Biochemist: The target is the protein archease: MKTYELIDHTADVGVKAYGKTISEAFENAAKGMFDIITDSSEIENIGQYIIELEAPDLEQLLVDFLSDLLFLNSAKNLVFGFFKVELDEKNNKLAAKIFGEKFNISKHKAGAEIKAVTYHMLEVKNKKPFHVQVLFDI

The starting minibinder is: MSDEDRATLALMKKIRAILDADPDISDEEMEALFFAEAKRLGIEVDFKGYRRALRHWRRRARDARARRQ

Structure prediction before any mutation:
Amino acid sequence: MKTYELIDHTADVGVKAYGKTISEAFENAAKGMFDIITDSSEIENIGQYIIELEAPDLEQLLVDFLSDLLFLNSAKNLVFGFFKVELDEKNNKLAAKIFGEKFNISKHKAGAEIKAVTYHMLEVKNKKPFHVQVLFDI
Amino acid sequence: MSDEDRATLALMKKIRAILDADPDISDEEMEALFFAEAKRLGIEVDFKGYRRALRHWRRRARDARARRQ
């Protein structure tokens, strides 16, 4: 399995993402989410955003992280192609640099519209083989 | 990171803080507070993005409250 695989369930779509670390699995989950949103369009990493989060656990950090990306996508018409995630597991904090550009209909395809990041079948495996799983409401 | 980008992220934090304090705030009151702040910061936010953020953080705030009960 390369960095992520799409999972498909009746009315839902999702990502199971892998990494050499749990941080990398978070990065690859975000990459998979934007491949769904843009139908695997090529994204130039022109602009940078910084996200900082705190949550009770890694599962909530993942959902909150992806939900913030979804907000930026829907509110500011941004798409992202590169993610650098740092996790402070002791304090359940996340800091991320995320890179992308404005959606441009002459350059990007419109894939599936994601309405929400869900808790259904949510998984964070914080030991080898590191991976996460998340389903989206379409 | 631009000043607009910082303002957008600050607005996201505002939604979280309001909903953490009152997860059952009405849609009308929440809209008034959110869009007044967006106007003050001089930023444009698509209504769909606002609605998505509201739905997520309201659910999260309600779940946190339920765990405390």

Structural biologist: Every structure and every effect on binding here is computed, not measured.

Biochemist: Binder Ala53, in helix 3, rests against the target's Phe71. Is the Ala53Gly design predicted to be the better binder?

Structural biologist: No, predicted worse. Glycine only grazes Phe71, and losing the methyl group probably costs both nonpolar contact and helix stability.

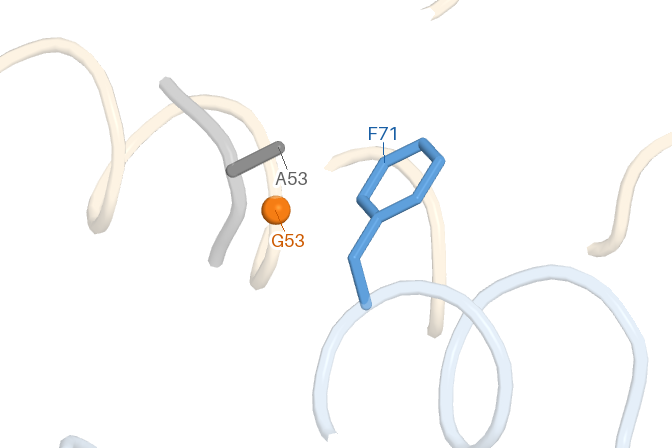
Ala53Gly, with the old side chain gray, the new residue orange and target Phe71 blue. Dashes in these pictures mark polar contacts in a single prediction; the discussion ignores those that don't recur across predictions.

Biochemist: His56, in binder helix 3, touches target Val63 and Ser67 and hydrogen-bonds to Asp64. What does His56Phe do to affinity?

Structural biologist: It sharply reduces predicted affinity. Of those partners, phenylalanine keeps only Ser67, and its ring's inability to replace the hydrogen bond likely matters.

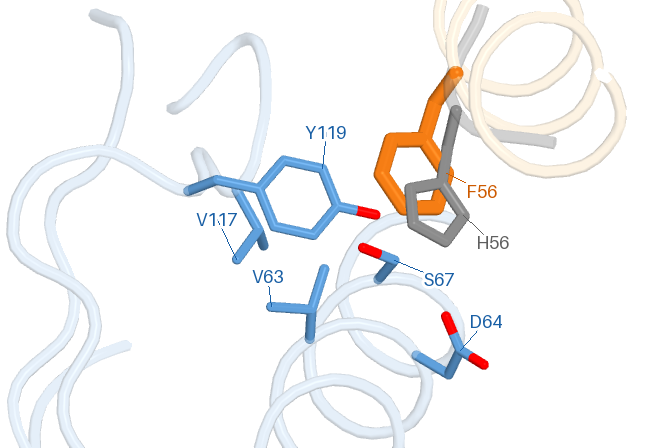
His56Phe with target Val63, Asp64 and Ser67.

Biochemist: The binder's neighboring Trp57 lies against target Asp64. Does the Trp57Arg design hold on more tightly?

Structural biologist: Seemingly not; its predicted grip loosens. Arginine forms a salt bridge with target Asp68, but that apparently cannot make up for the aromatic ring.

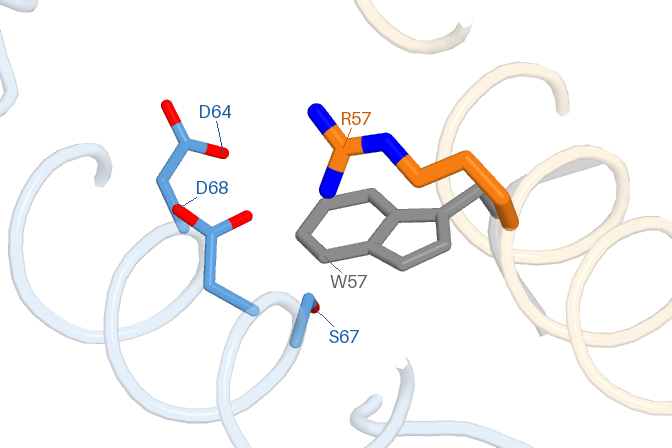
Trp57Arg near target Asp64 and Asp68, with the old binder overlaid on the new pose.

Biochemist: Back to binder His56 and its hydrogen bond to target Asp64. Does His56Asn improve complementarity?

Structural biologist: No, modelled binding worsens. Asparagine instead contacts target Lys115 and hydrogen-bonds to its backbone. Though polar, it may be too small to fill histidine's place.

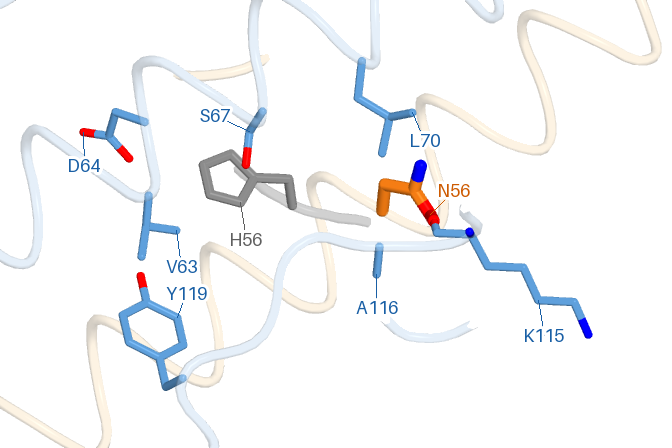
His56Asn with target Val63, Asp64, Ser67 and Lys115.

Biochemist: Arg60, in binder helix 3, touches target Gln60 and forms a salt bridge with Asp64. Might Arg60Met make this a weaker binder?

Structural biologist: Yes, predicted much weaker. Methionine settles against target Ser67, while binder Arg16 and His56 pick up target Asp64 and Ala116, respectively. Losing a positive charge beside an acidic surface probably outweighs those additions.

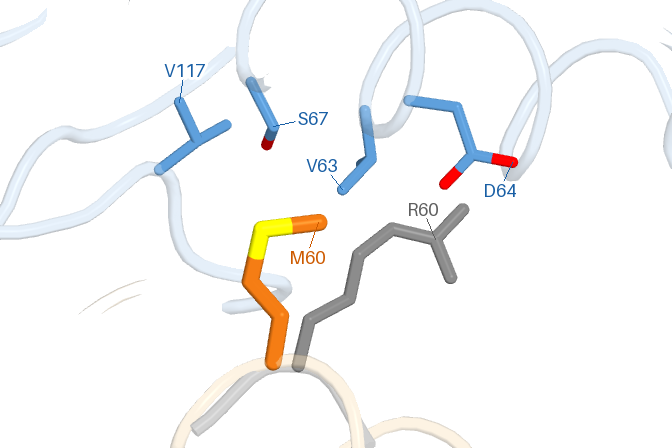
Arg60Met near target Asp64 and Ser67, with the old binder overlaid on the new pose.

Biochemist: Quick check on Arg60Lys, at that same salt bridge: gain, loss, or wash?

Structural biologist: A predicted loss, though smaller than with methionine. Lysine keeps the bridge to target Asp64 and touches Val63 and Ser67, but leaves Gln60. Charge seems to do part of the job, with arginine's reach and broader tip perhaps supplying the rest.

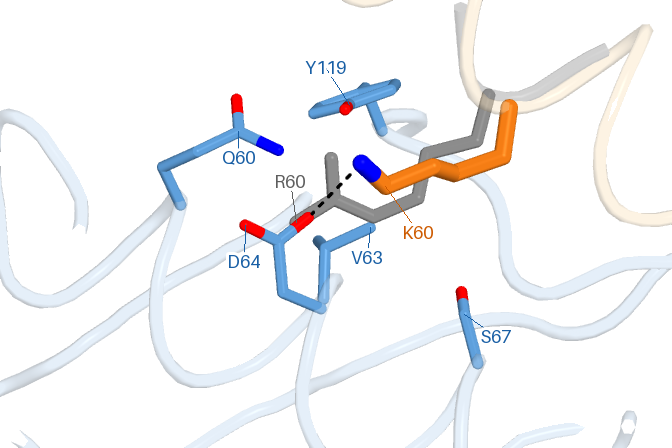
Arg60Lys near target Gln60, Val63, Asp64 and Ser67, with the old binder overlaid on the new pose.

Biochemist: Asp5, in binder helix 1, touches and hydrogen-bonds to target Tyr49. Is Asp5Trp predicted to bind better?

Structural biologist: No, predicted comparable, so Asp5 stays. Tryptophan contacts target Tyr49 and Leu72 and hydrogen-bonds to Ile50's backbone. Binder Met1 and Thr8 lose contacts, however, so the changes may cancel.

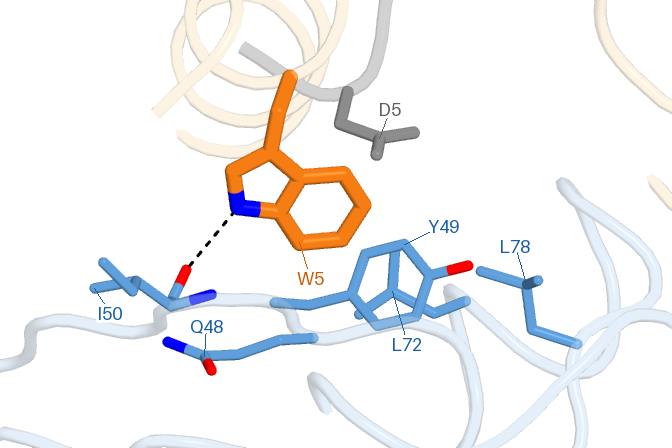
Asp5Trp with target Tyr49, Ile50 and Leu72.

Biochemist: Gly49, in binder helix 3, just brushes target Phe71, Ser74 and Ala75. What does Gly49Leu do to affinity?

Structural biologist: It greatly reduces computed affinity. Leucine presses against Ser74 and Ala75, and binder Asp5 loses its hydrogen bond to target Tyr49. Bulk at this close approach may push the binder out of position.

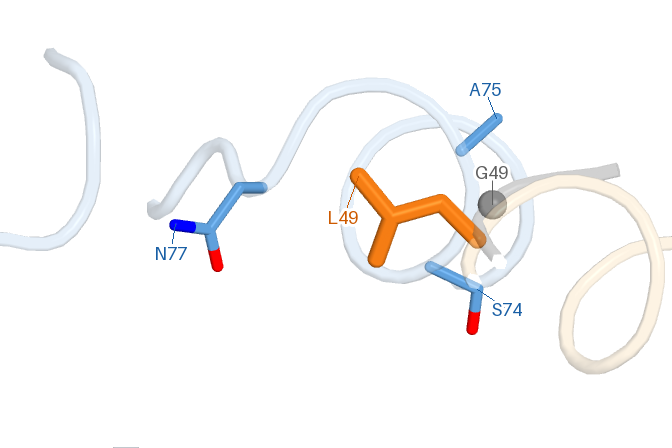
Gly49Leu near target Ser74 and Ala75, with the old binder overlaid on the new pose.

Biochemist: Arg16, in binder helix 1, forms a salt bridge with target Asp68. Does Arg16Ala hold on more tightly?

Structural biologist: Seemingly not; its modelled grip loosens drastically. Alanine makes no lasting contact with the target, suggesting that the charge pair anchors this helix.

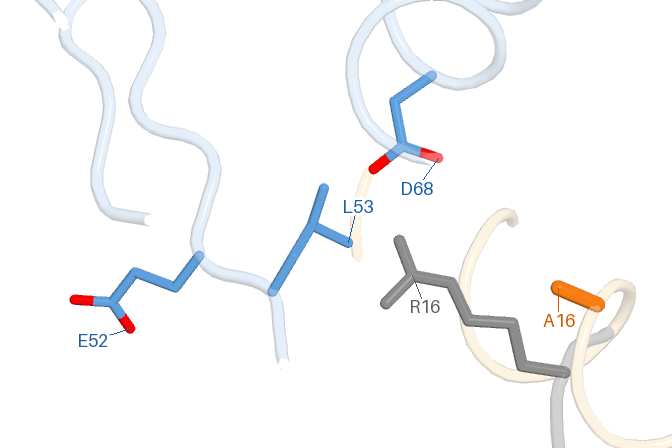
Arg16Ala with target Glu52, Leu53 and Asp68.

Biochemist: Arg52, in binder helix 3, lies against target Leu70 and Ser74, hydrogen-bonding to Ser74 and the backbone of Ile114 and Lys115. Does Arg52Asp improve complementarity?

Structural biologist: No, predicted binding worsens severely. Aspartate scarcely reaches Ser74 and Lys115. Short and negative, it probably cannot serve backbone carbonyls that need a hydrogen-bond donor.

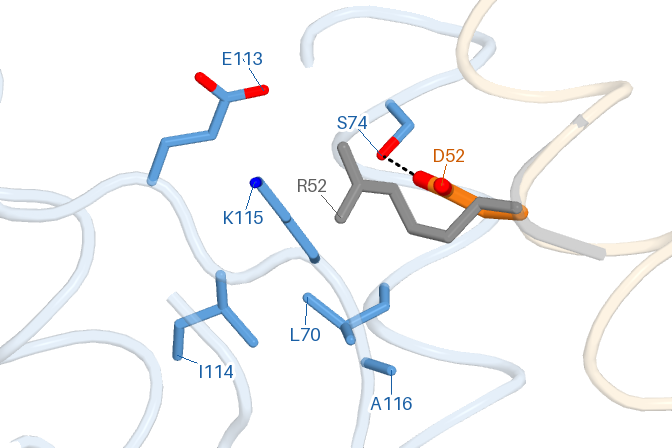
Arg52Asp with target Leu70, Ser74, Ile114 and Lys115.

Biochemist: Returning to binder Trp57, against target Asp64, I wonder whether Trp57Lys weakens binding.

Structural biologist: Yes, it is predicted weaker. Lysine forms a salt bridge with target Asp68 and touches Phe71, while binder Tyr50 meets target Lys76. As with arginine, a flexible cation seems a poor substitute for a ring.

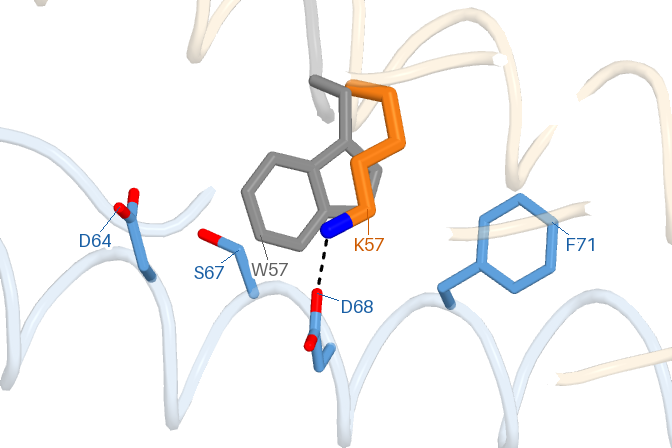
Trp57Lys near target Asp64, Asp68 and Phe71, with the old binder overlaid on the new pose.

Biochemist: Arg16Ile replaces the binder's salt-bridge partner for target Asp68. Gain, loss, or wash?

Structural biologist: A large predicted loss. Isoleucine finds no stable partner. Binder Trp57 and Arg60 take up bonds to Asp68, but bonds from helix 3 apparently cannot replace an anchor on helix 1.

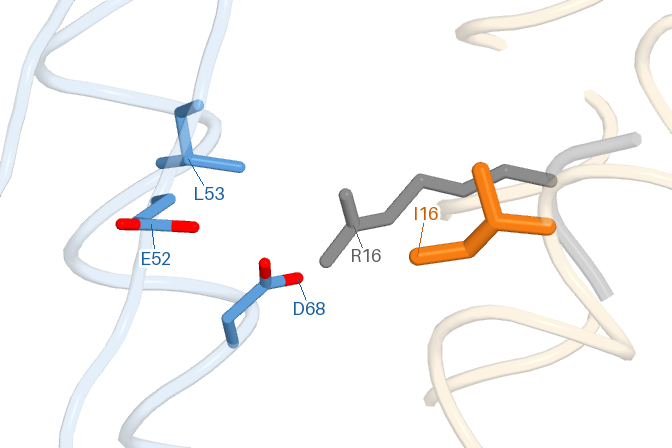
Arg16Ile with target Glu52, Leu53 and Asp68.

Biochemist: Lys48, in binder helix 3, forms a salt bridge with target Glu113. Is Lys48Asp predicted to be the better binder?

Structural biologist: No, predicted comparable. Aspartate makes no persistent target contact, so that bridge seems dispensable. The starting sequence remains the working design.

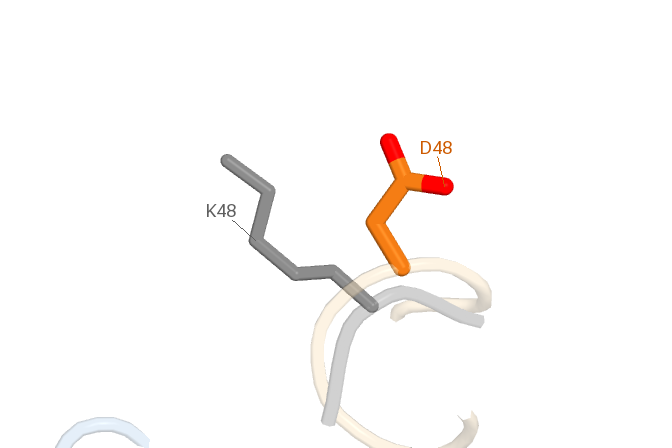
Lys48Asp, with the old binder overlaid on the new pose and no target residue close enough to draw.

Biochemist: What does Trp57Tyr do to affinity, changing the binder ring that rests on target Asp64?

Structural biologist: It raises predicted affinity, and this becomes the working design. Tyrosine lies against target Asp68 and Phe71 and hydrogen-bonds to Asp68. It likely suits this mixed surface by offering a ring to the phenylalanine and a hydroxyl to the carboxylate.

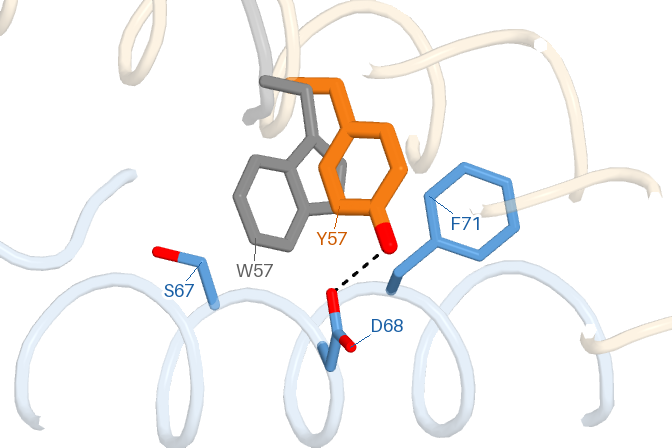
Trp57Tyr near target Asp68 and Phe71, with the old binder overlaid on the new pose.

Biochemist: Binder His56 now touches target Leu70 and Lys115, hydrogen-bonding to Ser74 and the Lys115 backbone. Does His56Phe hold on more tightly in this setting?

Structural biologist: Seemingly not; its predicted grip loosens. Phenylalanine contacts those residues and target Ile114, but without hydrogen bonds. Binder Arg52 and the Gly49 backbone gain bonds to Ser74, apparently too little compensation.

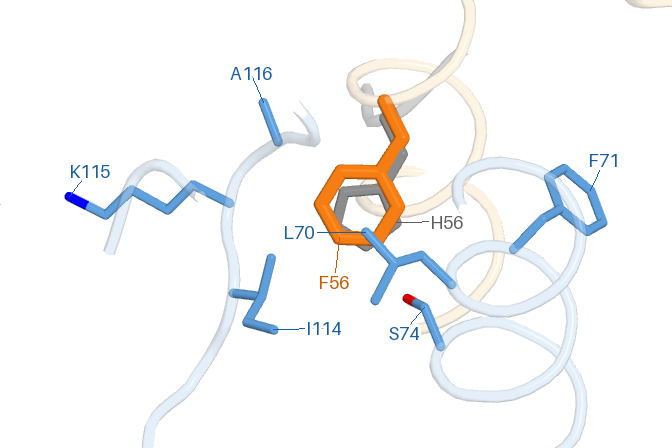
His56Phe with target Leu70, Ser74, Ile114 and Lys115.

Biochemist: Thr8, in binder helix 1, leans on target Lys76. Does Thr8Gln improve complementarity?

Structural biologist: Yes, modelled binding improves, and the mutation joins Trp57Tyr in the working design. Glutamine touches target Leu72, binder Asp5 meets target Ile50, and binder Leu9 meets Ile50 and Ile51. Some contacts with target Tyr49 go, as does binder Glu4's salt bridge to Lys76. The helix may settle more favorably onto nonpolar surface.

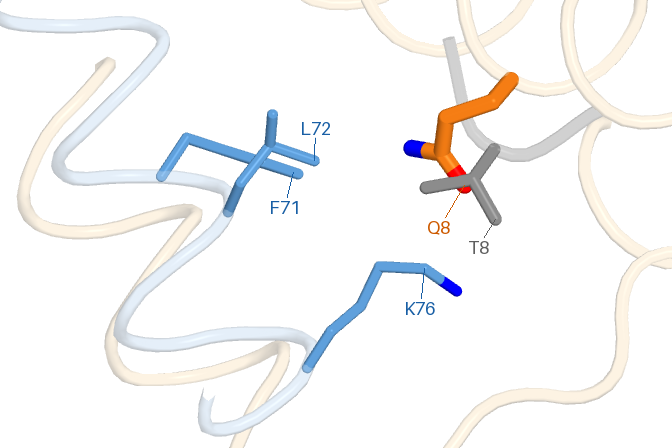
Thr8Gln with target Phe71, Leu72 and Lys76.

Biochemist: Ala64, in binder helix 3, only skims target Gln60 and Tyr119. Might Ala64Gly make a weaker binder?

Structural biologist: Not weaker, just predicted equivalent, so alanine stays. Glycine still skims Tyr119, while binder Arg60 trades target Ser67 for added contact with Asp64 and a backbone hydrogen bond to Tyr119. This peripheral methyl probably contributes little.

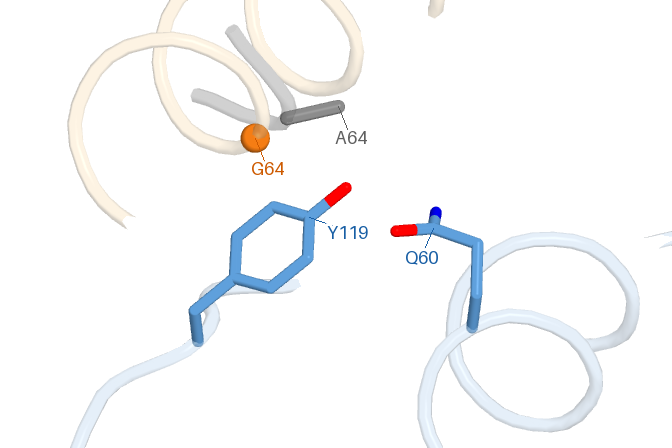
Ala64Gly with target Gln60 and Tyr119.

Biochemist: With Gln8 in place, binder His56 still bonds to target Ser74 and the Lys115 backbone. His56Phe here: gain, loss, or wash?

Structural biologist: A predicted loss. Phenylalanine again touches target Leu70, Ser74, Ile114 and Lys115, and binder Gly49's backbone bonds to Ser74. Histidine's own hydrogen bonds seem worth more than the added nonpolar contact.

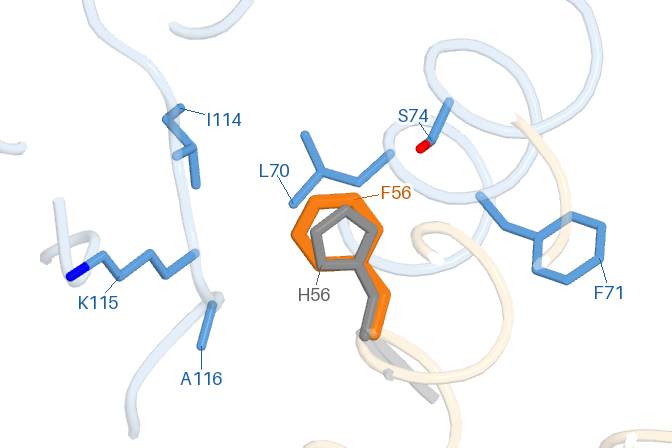
His56Phe beside target Leu70, Ser74, Ile114 and Lys115.

Biochemist: Binder Tyr57 contacts target Phe71 and hydrogen-bonds to Asp68. Is Tyr57Phe predicted to be the better binder?

Structural biologist: No, predicted worse. The ring touches target Ser67, Asp68 and Phe71, but the hydrogen bond is gone, and binder helix 1 trades contacts with target Ile50 and Leu72 for Tyr49. Only the hydroxyl is removed, so its bond to Asp68 likely matters.

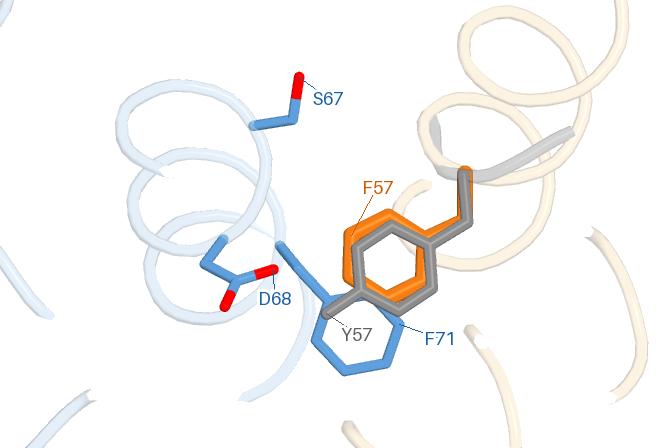
Tyr57Phe with target Ser67, Asp68 and Phe71.

Biochemist: Which design comes out best overall?

Structural biologist: The one carrying Thr8Gln and Trp57Tyr, which is predicted to bind far better than the start, with a confidently modelled interface. Its sequence is: MSDEDRAQLALMKKIRAILDADPDISDEEMEALFFAEAKRLGIEVDFKGYRRALRHYRRRARDARARRQ

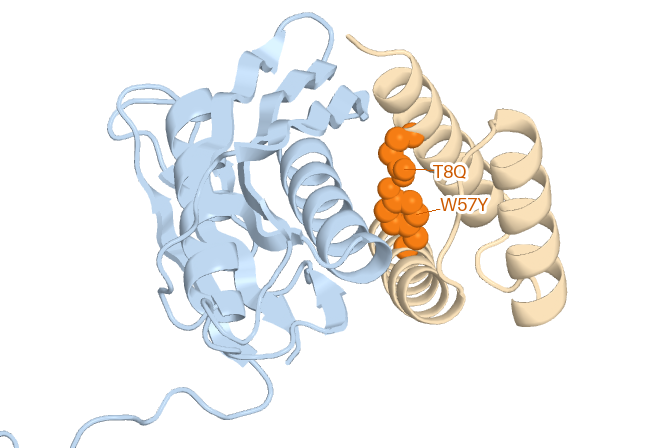
The final complex, with the target pale blue, the binder pale orange, and the Thr8Gln and Trp57Tyr side chains as orange spheres.

Biochemist: So what does this target want from a binder?

Structural biologist: The predictions favor arginines at binder positions 16 and 60, facing the target's acidic Asp68 and Asp64, and another at 52, which ends up against target Ser74 and Glu113. They favor rings that can hydrogen-bond: histidine at 56 for target Ser74 and the Lys115 backbone, and tyrosine at 57 for target Asp68 and Phe71. On helix 1 they prefer glutamine to threonine at 8, alongside the unmutated Leu9 and Met12, which cover target Ile50, Ile51, Phe71 and Leu72.

They argue against leucine's bulk at binder position 49, glycine at 53, nonpolar replacements at 16 or 60, aspartate at 52, phenylalanine or asparagine at 56, and flexible cations or phenylalanine at 57. Even lysine falls short at 60. Positions 5, 48 and 64 tolerate the mutations tried, without predicted benefit.